The target was an NmrA-like domain-containing protein from Dothideomycetes.

Target sequence: MYIDFVPSLVGTENIIRGPAGSGRVSIVAREDIARLAAAVLADPDRYVGVTYDVTGREALSMEEIAATIGAARGREVRFYDETVEEAYASREGYGVPGWQLDAWVSTYTAIRSGILAPVSNALEYVTGRAPMTLAEYFGANPE

Starting nanobody, numbered sequentially along the chain: QVQLQESGGGLVQPGGSLRLSCAASGTSLNSGPVGWYRQAPGKERELVASIFFFLPASYAESVEGRFTISRDNVKNTLYLQMNSLKPEDTAMYYCRDIQRGSWGQGTQVTVSS

Predicted structure:
Amino acid sequence: MYIDFVPSLVGTENIIRGPAGSGRVSIVAREDIARLAAAVLADPDRYVGVTYDVTGREALSMEEIAATIGAARGREVRFYDETVEEAYASREGYGVPGWQLDAWVSTYTAIRSGILAPVSNALEYVTGRAPMTLAEYFGANPE
Amino acid sequence: QVQLQESGGGLVQPGGSLRLSCAASGTSLNSGPVGWYRQAPGKERELVASIFFFLPASYAESVEGRFTISRDNVKNTLYLQMNSLKPEDTAMYYCRDIQRGSWGQGTQVTVSS
Repeated sequence: MYIDFVPSLVGTENIIRGPAGSGRVSIVAREDIARLAAAVLADPDRYVGVTYDVTGREALSMEEIAATIGAARGREVRFYDETVEEAYASREGYGVPGWQLDAWVSTYTAIRSGILAPVSNALEYVTGRAPMTLAEYFGANPE
Repeated sequence: QVQLQESGGGLVQPGGSLRLSCAASGTSLNSGPVGWYRQAPGKERELVASIFFFLPASYAESVEGRFTISRDNVKNTLYLQMNSLKPEDTAMYYCRDIQRGSWGQGTQVTVSS
């Protein structure tokens, strides 16, 4: 999940909502992924046949993400852990078809499952610098 | 003020290609849900391609493999590359900032022999 899109998760009333439960997700800035790509392209023979799981430096729950956004904005941001049924109902007003709602809701249920939580050191290993955290991103990219 | 301006429509033969553009001002197409809709004569407006948050680009089944949505963050422009066009693709095509509910004015695509 890209850090750059995290602020867009905040809906009306400063609420992030979705069926993520207490699941965690590792998040990474697009800028850090670009650094990795540049490093690989600069020395392609070194990375032939190597596969990396590219992640950010930390895995966060949706509650932690909401709290971090709230701190950066100076206003409370909350996470509402929806049921799956609630998630479809709350998104009905966007005027998108069921296949788009399926894709949207599945992002949060994937977080709930834990499949997005693993963190690797690949970005630091390849580029020599750890990826930024969510809090660091907001410090460098104030709104 | 959010403004969305579509271009690139026209008349094309079956099997042909068109590239639609949507220039945005007053909003960023960078992160929020954005998409292309179409409305054929006598039908409701339908989503054909979208970019939602973290998701890879998503497509209606009827256009998958033939259409490609993309965006240029520097130009703040959304694109729809339409290949292997069919008469059934004939419609008015609209750009939408889905998060805000904003629509462009539309660009006509006509696929006819």

Every structure and binding outcome here was computed, with nothing measured in the lab.

The first variant, F52->V/F54->L, replaced two aromatic rings in the nanobody's CDR2 with smaller aliphatic side chains. Neither phenylalanine had contacts that could be assigned, because the starting design could not be placed reliably on the target. Predicted binding was reduced. The variant's placement was also uncertain, so contacts could not explain the decline, and the starting design remained the running best.

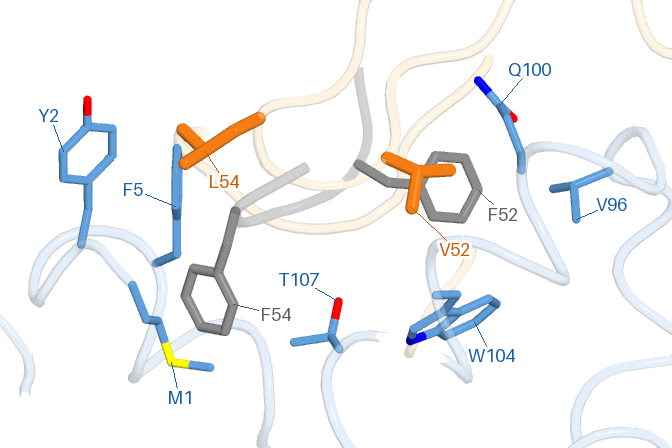
F52->V/F54->L with target F5, V96, Q100 and W104, showing old side chains in gray, new ones in orange and target residues in blue. Throughout, dashed lines are the polar contacts of just the one model drawn; the text counts only contacts that most of the models share.

S28->T/S31->Y changed two CDR1 serines, which likewise had no assignable partners. This variant was predicted to bind more tightly and became the running best. The nanobody now settled into a defined position, with its Y31 lying against target D4, F5 and R30 and hydrogen bonding to that arginine. Binder T28 made no consistent contact. Tyrosine offers both a broad ring and a polar hydroxyl, a plausible match for this mixed aromatic and charged patch, although the edits were not tested separately.

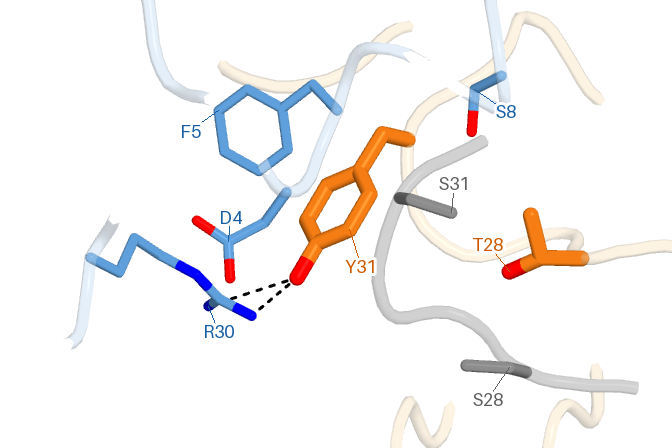
S28->T/S31->Y with target D4, F5, S8 and R30.

Next came S50->R/P56->N in CDR2, where the serine had hydrogen bonded to target Q100 and the proline had rested against target W99. Predicted binding was greatly reduced, and the edits were dropped. The nanobody no longer had a reliable placement. Arginine may have been too long for the serine's space, and losing proline may have loosened the loop beside the tryptophan.

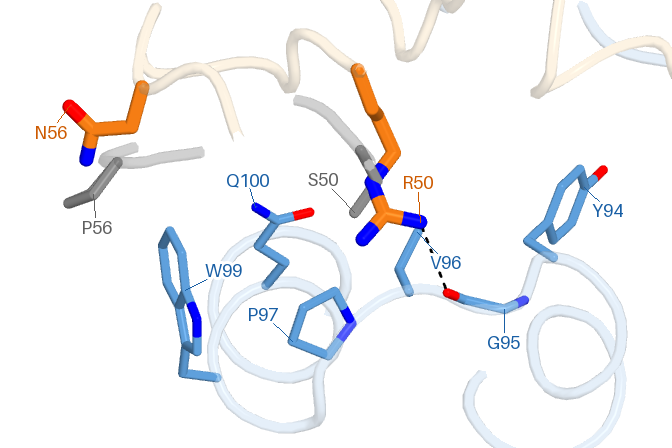
S50->R/P56->N with target V96, P97, W99 and Q100.

T28->I/S50->H/L55->Y altered a threonine with no regular partner, the serine bonded to target Q100, and a leucine touching target W99 and A103. The result was expected to be a much weaker binder and was set aside. Again, no dependable complex emerged. Crowding at binder position 50 would fit both this result and the previous one, but the bulkier ring at position 55 could also have interfered.

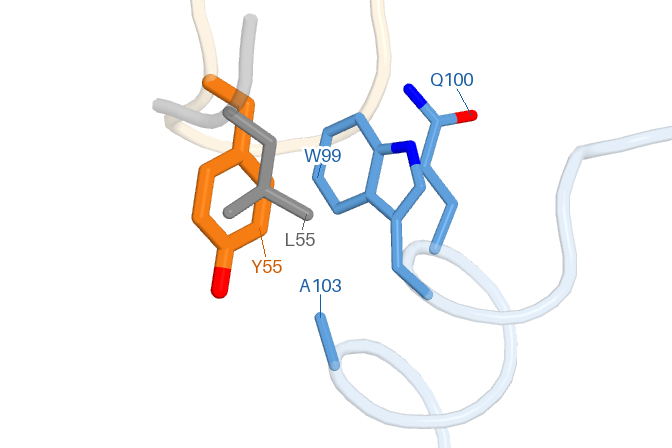
L55->Y with target W99, Q100 and A103.

In G32->S/I98->F, the CDR1 glycine had only grazed target S8, while the CDR3 isoleucine had leaned on target Y94. Predicted binding improved greatly, and both edits were carried forward. Binder S32 still just brushed the target, but F98 reached target Y94, V96 and W104 and made a backbone hydrogen bond to Y94. Binder R96 also met that tyrosine, while P56 and Q99 lost some contacts. The phenyl ring probably filled this hydrophobic patch more completely than isoleucine could.

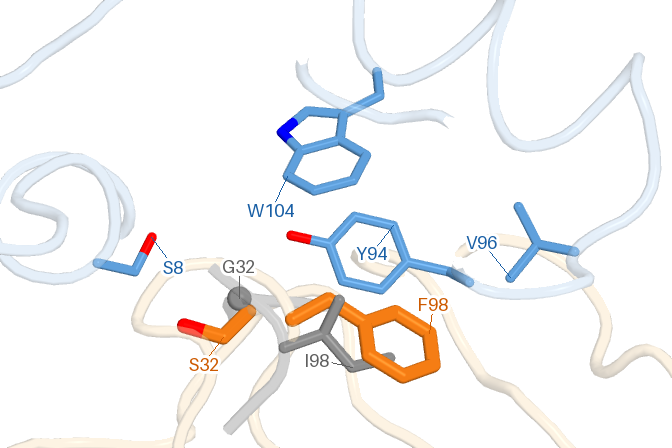
G32->S/I98->F with target S8, Y94, V96 and W104.

N30->R/F52->L/F98->I followed. Binder N30 had skimmed target S8, F52 had touched target V96, Q100 and W104, and F98 had bridged target Y94, V96 and W104. The combination was expected to reduce affinity and was not kept. The new arginine remained marginal, L52 lost target V96, and I98 held only target Y94. Binder P56 and S58 gained contact with target W99, but this apparently did not make up for the thinner hydrophobic coverage left by removing both rings.

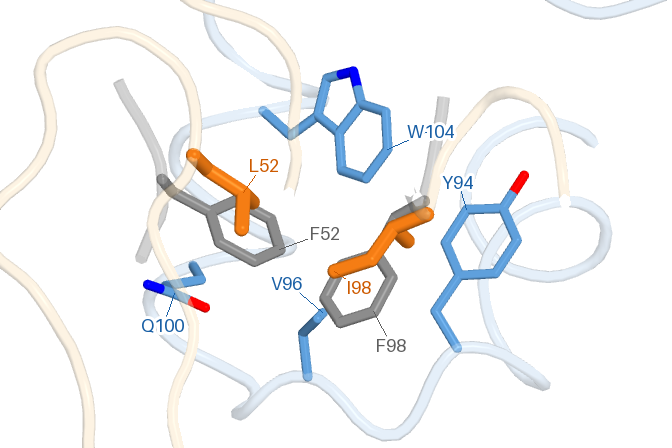
F52->L/F98->I with target Y94, V96, Q100 and W104.

Y31->R/R96->E replaced the tyrosine seated against target D4, F5 and R30 and reversed the charge of the arginine beside target Y94. Predicted binding fell sharply, leaving the running best in place. The nanobody could no longer be positioned with confidence. An arginine at binder position 31 might have been repelled by target R30, and glutamate would be a poorer partner than arginine for the face of an aromatic ring.

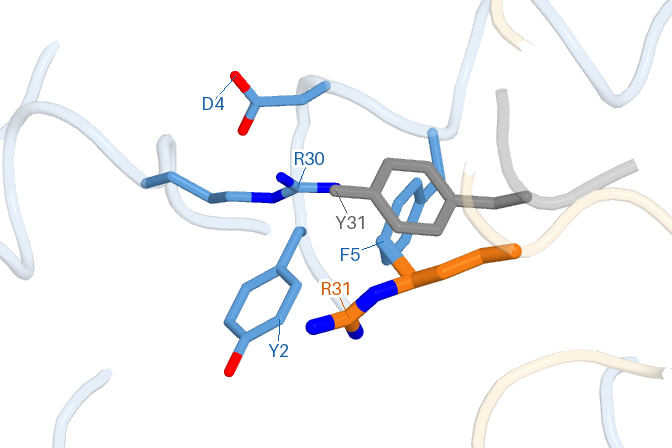
Y31->R with target Y2, D4, F5 and R30.

The next pair was T28->S/Q99->F. By now the threonine touched target P7, while the glutamine hydrogen bonded to the backbone of target S8 and lay against L9. This variant was predicted to bind far more weakly and was discarded. No trustworthy arrangement was found. Phenylalanine's side chain cannot supply that hydrogen bond and may have been too bulky there, though the loss of threonine's methyl group could also have mattered.

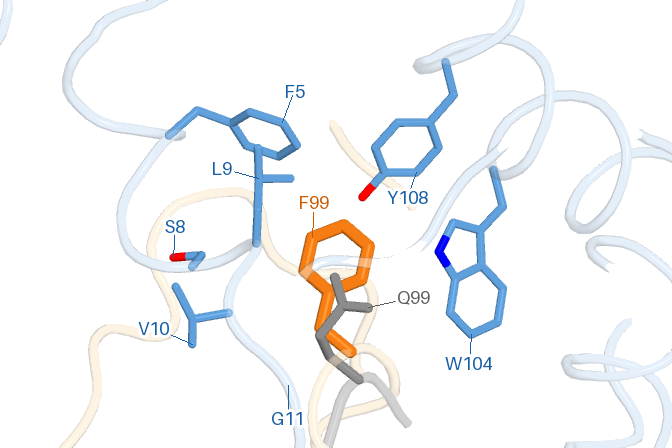
Q99->F with target S8, L9, V10, G11 and W104.

S32->R/F98->I lengthened the serine at the edge of target S8 and again removed the ring spanning target Y94, V96 and W104. Predicted binding was reduced, so neither edit stayed. Binder R32 hydrogen bonded to the backbone of target S8 and V10, but binder R100 lost its own bond to V10, and I98 reached only target Y94. The new bonds were therefore partly a trade. Both returns to isoleucine had now accompanied weaker predicted binding, which supported a role for the ring without isolating it.

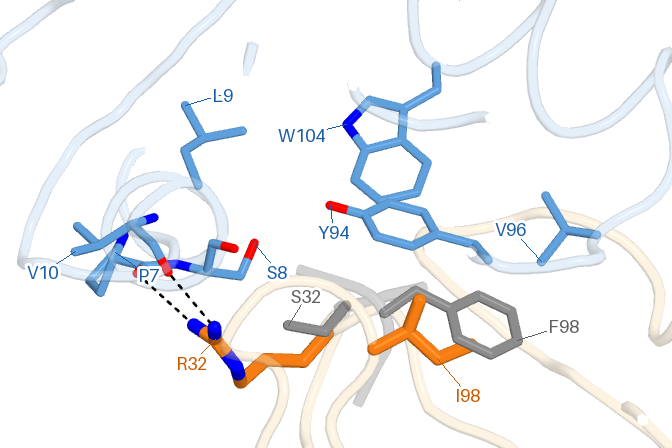
S32->R/F98->I with target S8, V10, Y94, V96 and W104.

F52->L/S58->Y/Q99->P spanned CDR2 and CDR3. The phenylalanine had contacted target V96, Q100 and W104, the serine target P97, and the glutamine target S8 and L9. Together the edits were expected to enhance affinity, and all three entered the running best. Binder L52 kept target Q100 and W104, Y58 lay against target P97, and P99 formed a backbone-to-backbone hydrogen bond with target T12. Proline may have held CDR3 in a shape suited to that bond, and tyrosine rings often stack well against prolines such as target P97. Leucine 52 had also appeared in a variant with reduced predicted binding, so its own effect was unclear.

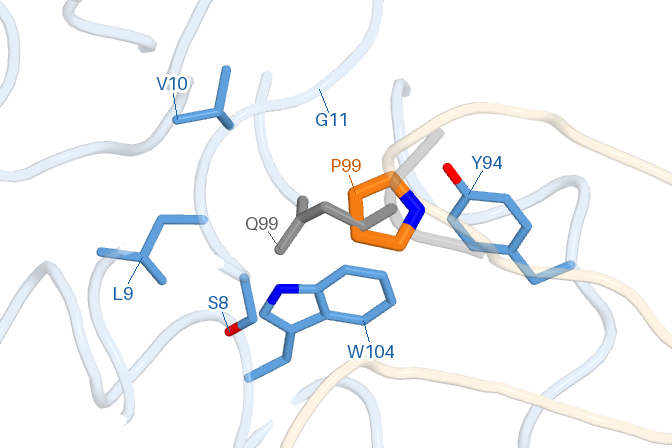
Q99->P with target S8, L9, V10 and G11.

R96->G/F98->T shrank two CDR3 side chains that both touched target Y94, the phenylalanine also reaching target V96 and W104. A much weaker binder was predicted, and the running best stood. The glycine had no lasting contact, and the threonine retained only target Y94. The nanobody also shifted, with its Y31 moving toward target M1 and Y2 and losing its bond to R30. The two large side chains had probably helped fix the orientation of the whole interface.

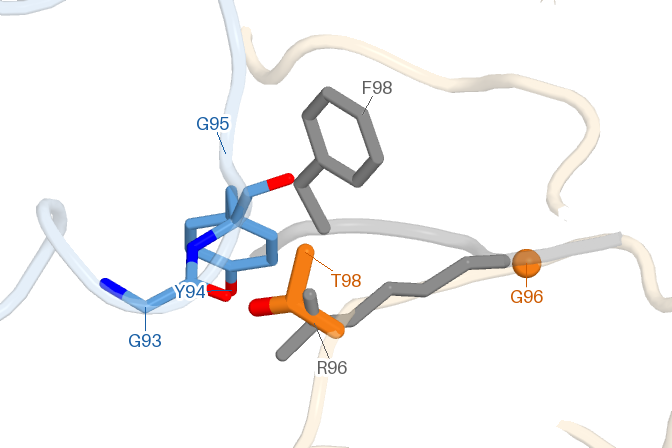
R96->G/F98->T with target G93, Y94 and G95, with the old binder laid onto the new pose.

F54->M/G101->D changed a CDR2 phenylalanine with no consistent target contact and a CDR3 glycine that lightly brushed target T12. Predicted binding improved, and both were kept. Binder M54 now nestled against target Y2, F5 and R30, while D101 stayed at the fringe. Methionine's flexible chain probably reached a surface that the rigid ring could not, although a contribution from the aspartate could not be excluded.

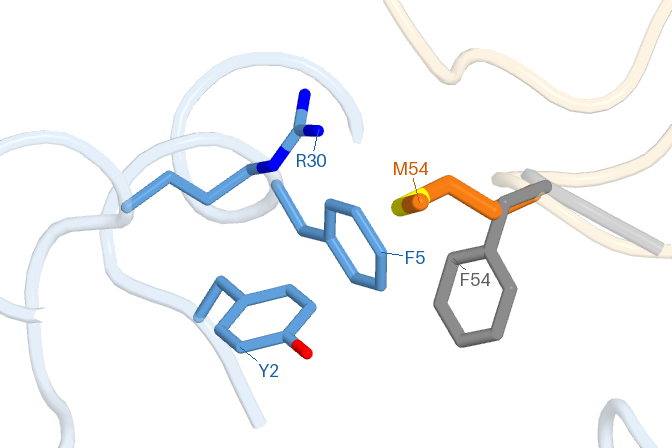
F54->M with target Y2, F5 and R30.

S50->N/P99->N put asparagines in place of the serine bonded to target Q100 through both side chain and backbone, and the proline whose backbone paired with target T12. The pair was expected to reduce affinity substantially and was not adopted. Binder N50 lost the backbone bond. N99 kept the link to target T12 and added bonds to the backbone of S8 and V10, but binder R100 lost its hold on target S8 and G11, and M54 left target R30. Asparagine 99 may simply have competed with its neighbor, while position 50 again seemed to suit a smaller residue.

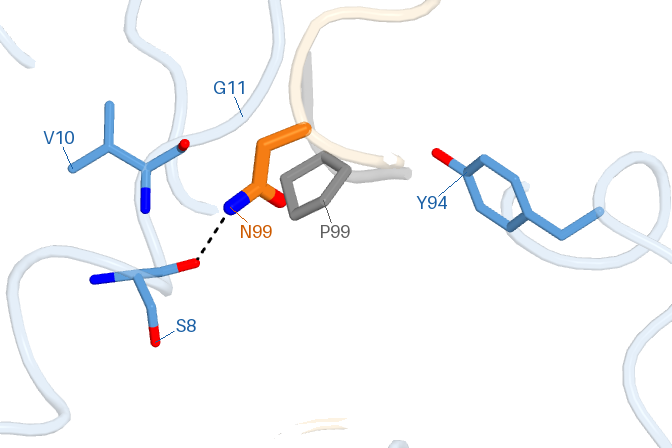
P99->N with target S8, V10, G11 and Y94.

In L52->F/Y58->R, the leucine had touched target Q100 and W104, and the tyrosine had covered target P97. Predicted binding dropped steeply, so the running best was retained. Binder F52 regained target V96 and R58 reached target P97 and W99. However, binder S50 lost its backbone bond to target Q100, L55 left target A103 for W99, and P56 lost that tryptophan. The new side chains may have unsettled the fit of CDR2 as a whole.

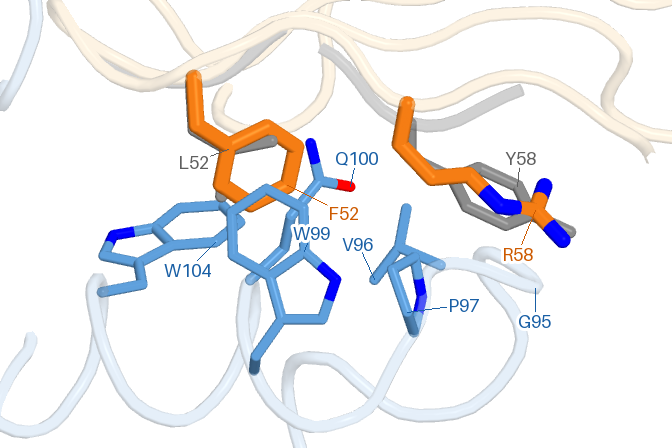
L52->F/Y58->R with target V96, P97, W99, Q100 and W104.

P33->S/L55->M/P56->L changed residues resting on target W104, A103 and W99, respectively. This variant was predicted to bind much more weakly and was rejected. Each replacement kept its partner and new hydrogen bonds appeared, including one from the backbone of binder L56 to target Q100, while binder M54 lost target R30. The contacts did not readily explain so large a drop. Removing two prolines may have made the loops less well ordered.

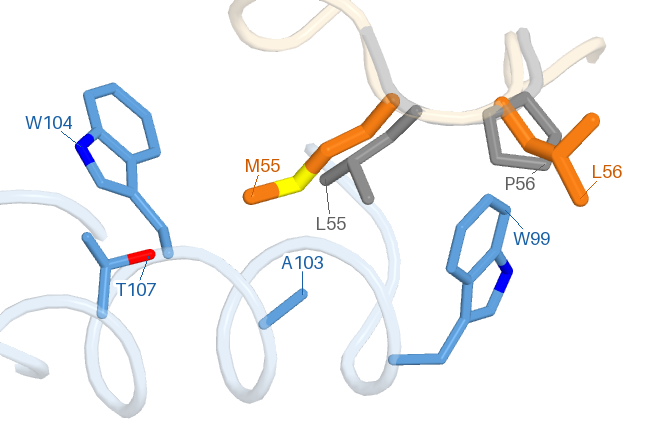
L55->M/P56->L with target W99, A103, W104 and T107.

The best design overall was the one completed by F54->M/G101->D. It carried S28->T/S31->Y/G32->S/F52->L/F54->M/S58->Y/I98->F/Q99->P/G101->D, had a confidently modelled interface, and was expected to be a far stronger binder than the starting nanobody.

Final sequence: QVQLQESGGGLVQPGGSLRLSCAASGTTLNYSPVGWYRQAPGKERELVASILFMLPAYYAESVEGRFTISRDNVKNTLYLQMNSLKPEDTAMYYCRDFPRDSWGQGTQVTVSS

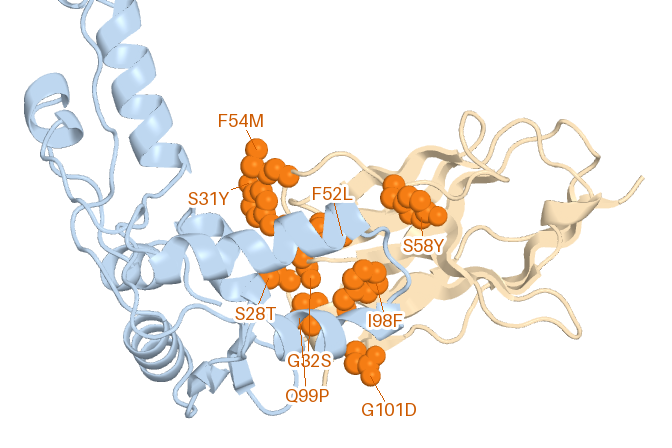
The final complex, with the target in pale blue, the binder in pale orange and side chains that differ from the start as orange spheres.

For this target, the predictions favored an aromatic ring at binder position 98 across target Y94, V96 and W104, with binder R96 alongside. At the patch formed by target Y2, D4, F5 and R30, they favored a hydrogen-bonding tyrosine at binder position 31 and a flexible methionine at 54. The target helix bearing W99, Q100, A103 and W104 was best matched by a small, polar serine at binder position 50, together with nonpolar P33, L52, F53, L55 and P56. Binder Y58 covered target P97, and binder P99 and R100 engaged the target's backbone from S8 to T12.

The predictions disfavored variants that enlarged binder position 50, shrank 98, put arginine at 31 or 58, removed the arginine at 96, or replaced the interface prolines. Because edits always came in groups, these preferences remained inferences. Extra hydrogen bonds were not enough on their own to improve predicted binding, particularly when neighboring residues gave up their contacts in exchange.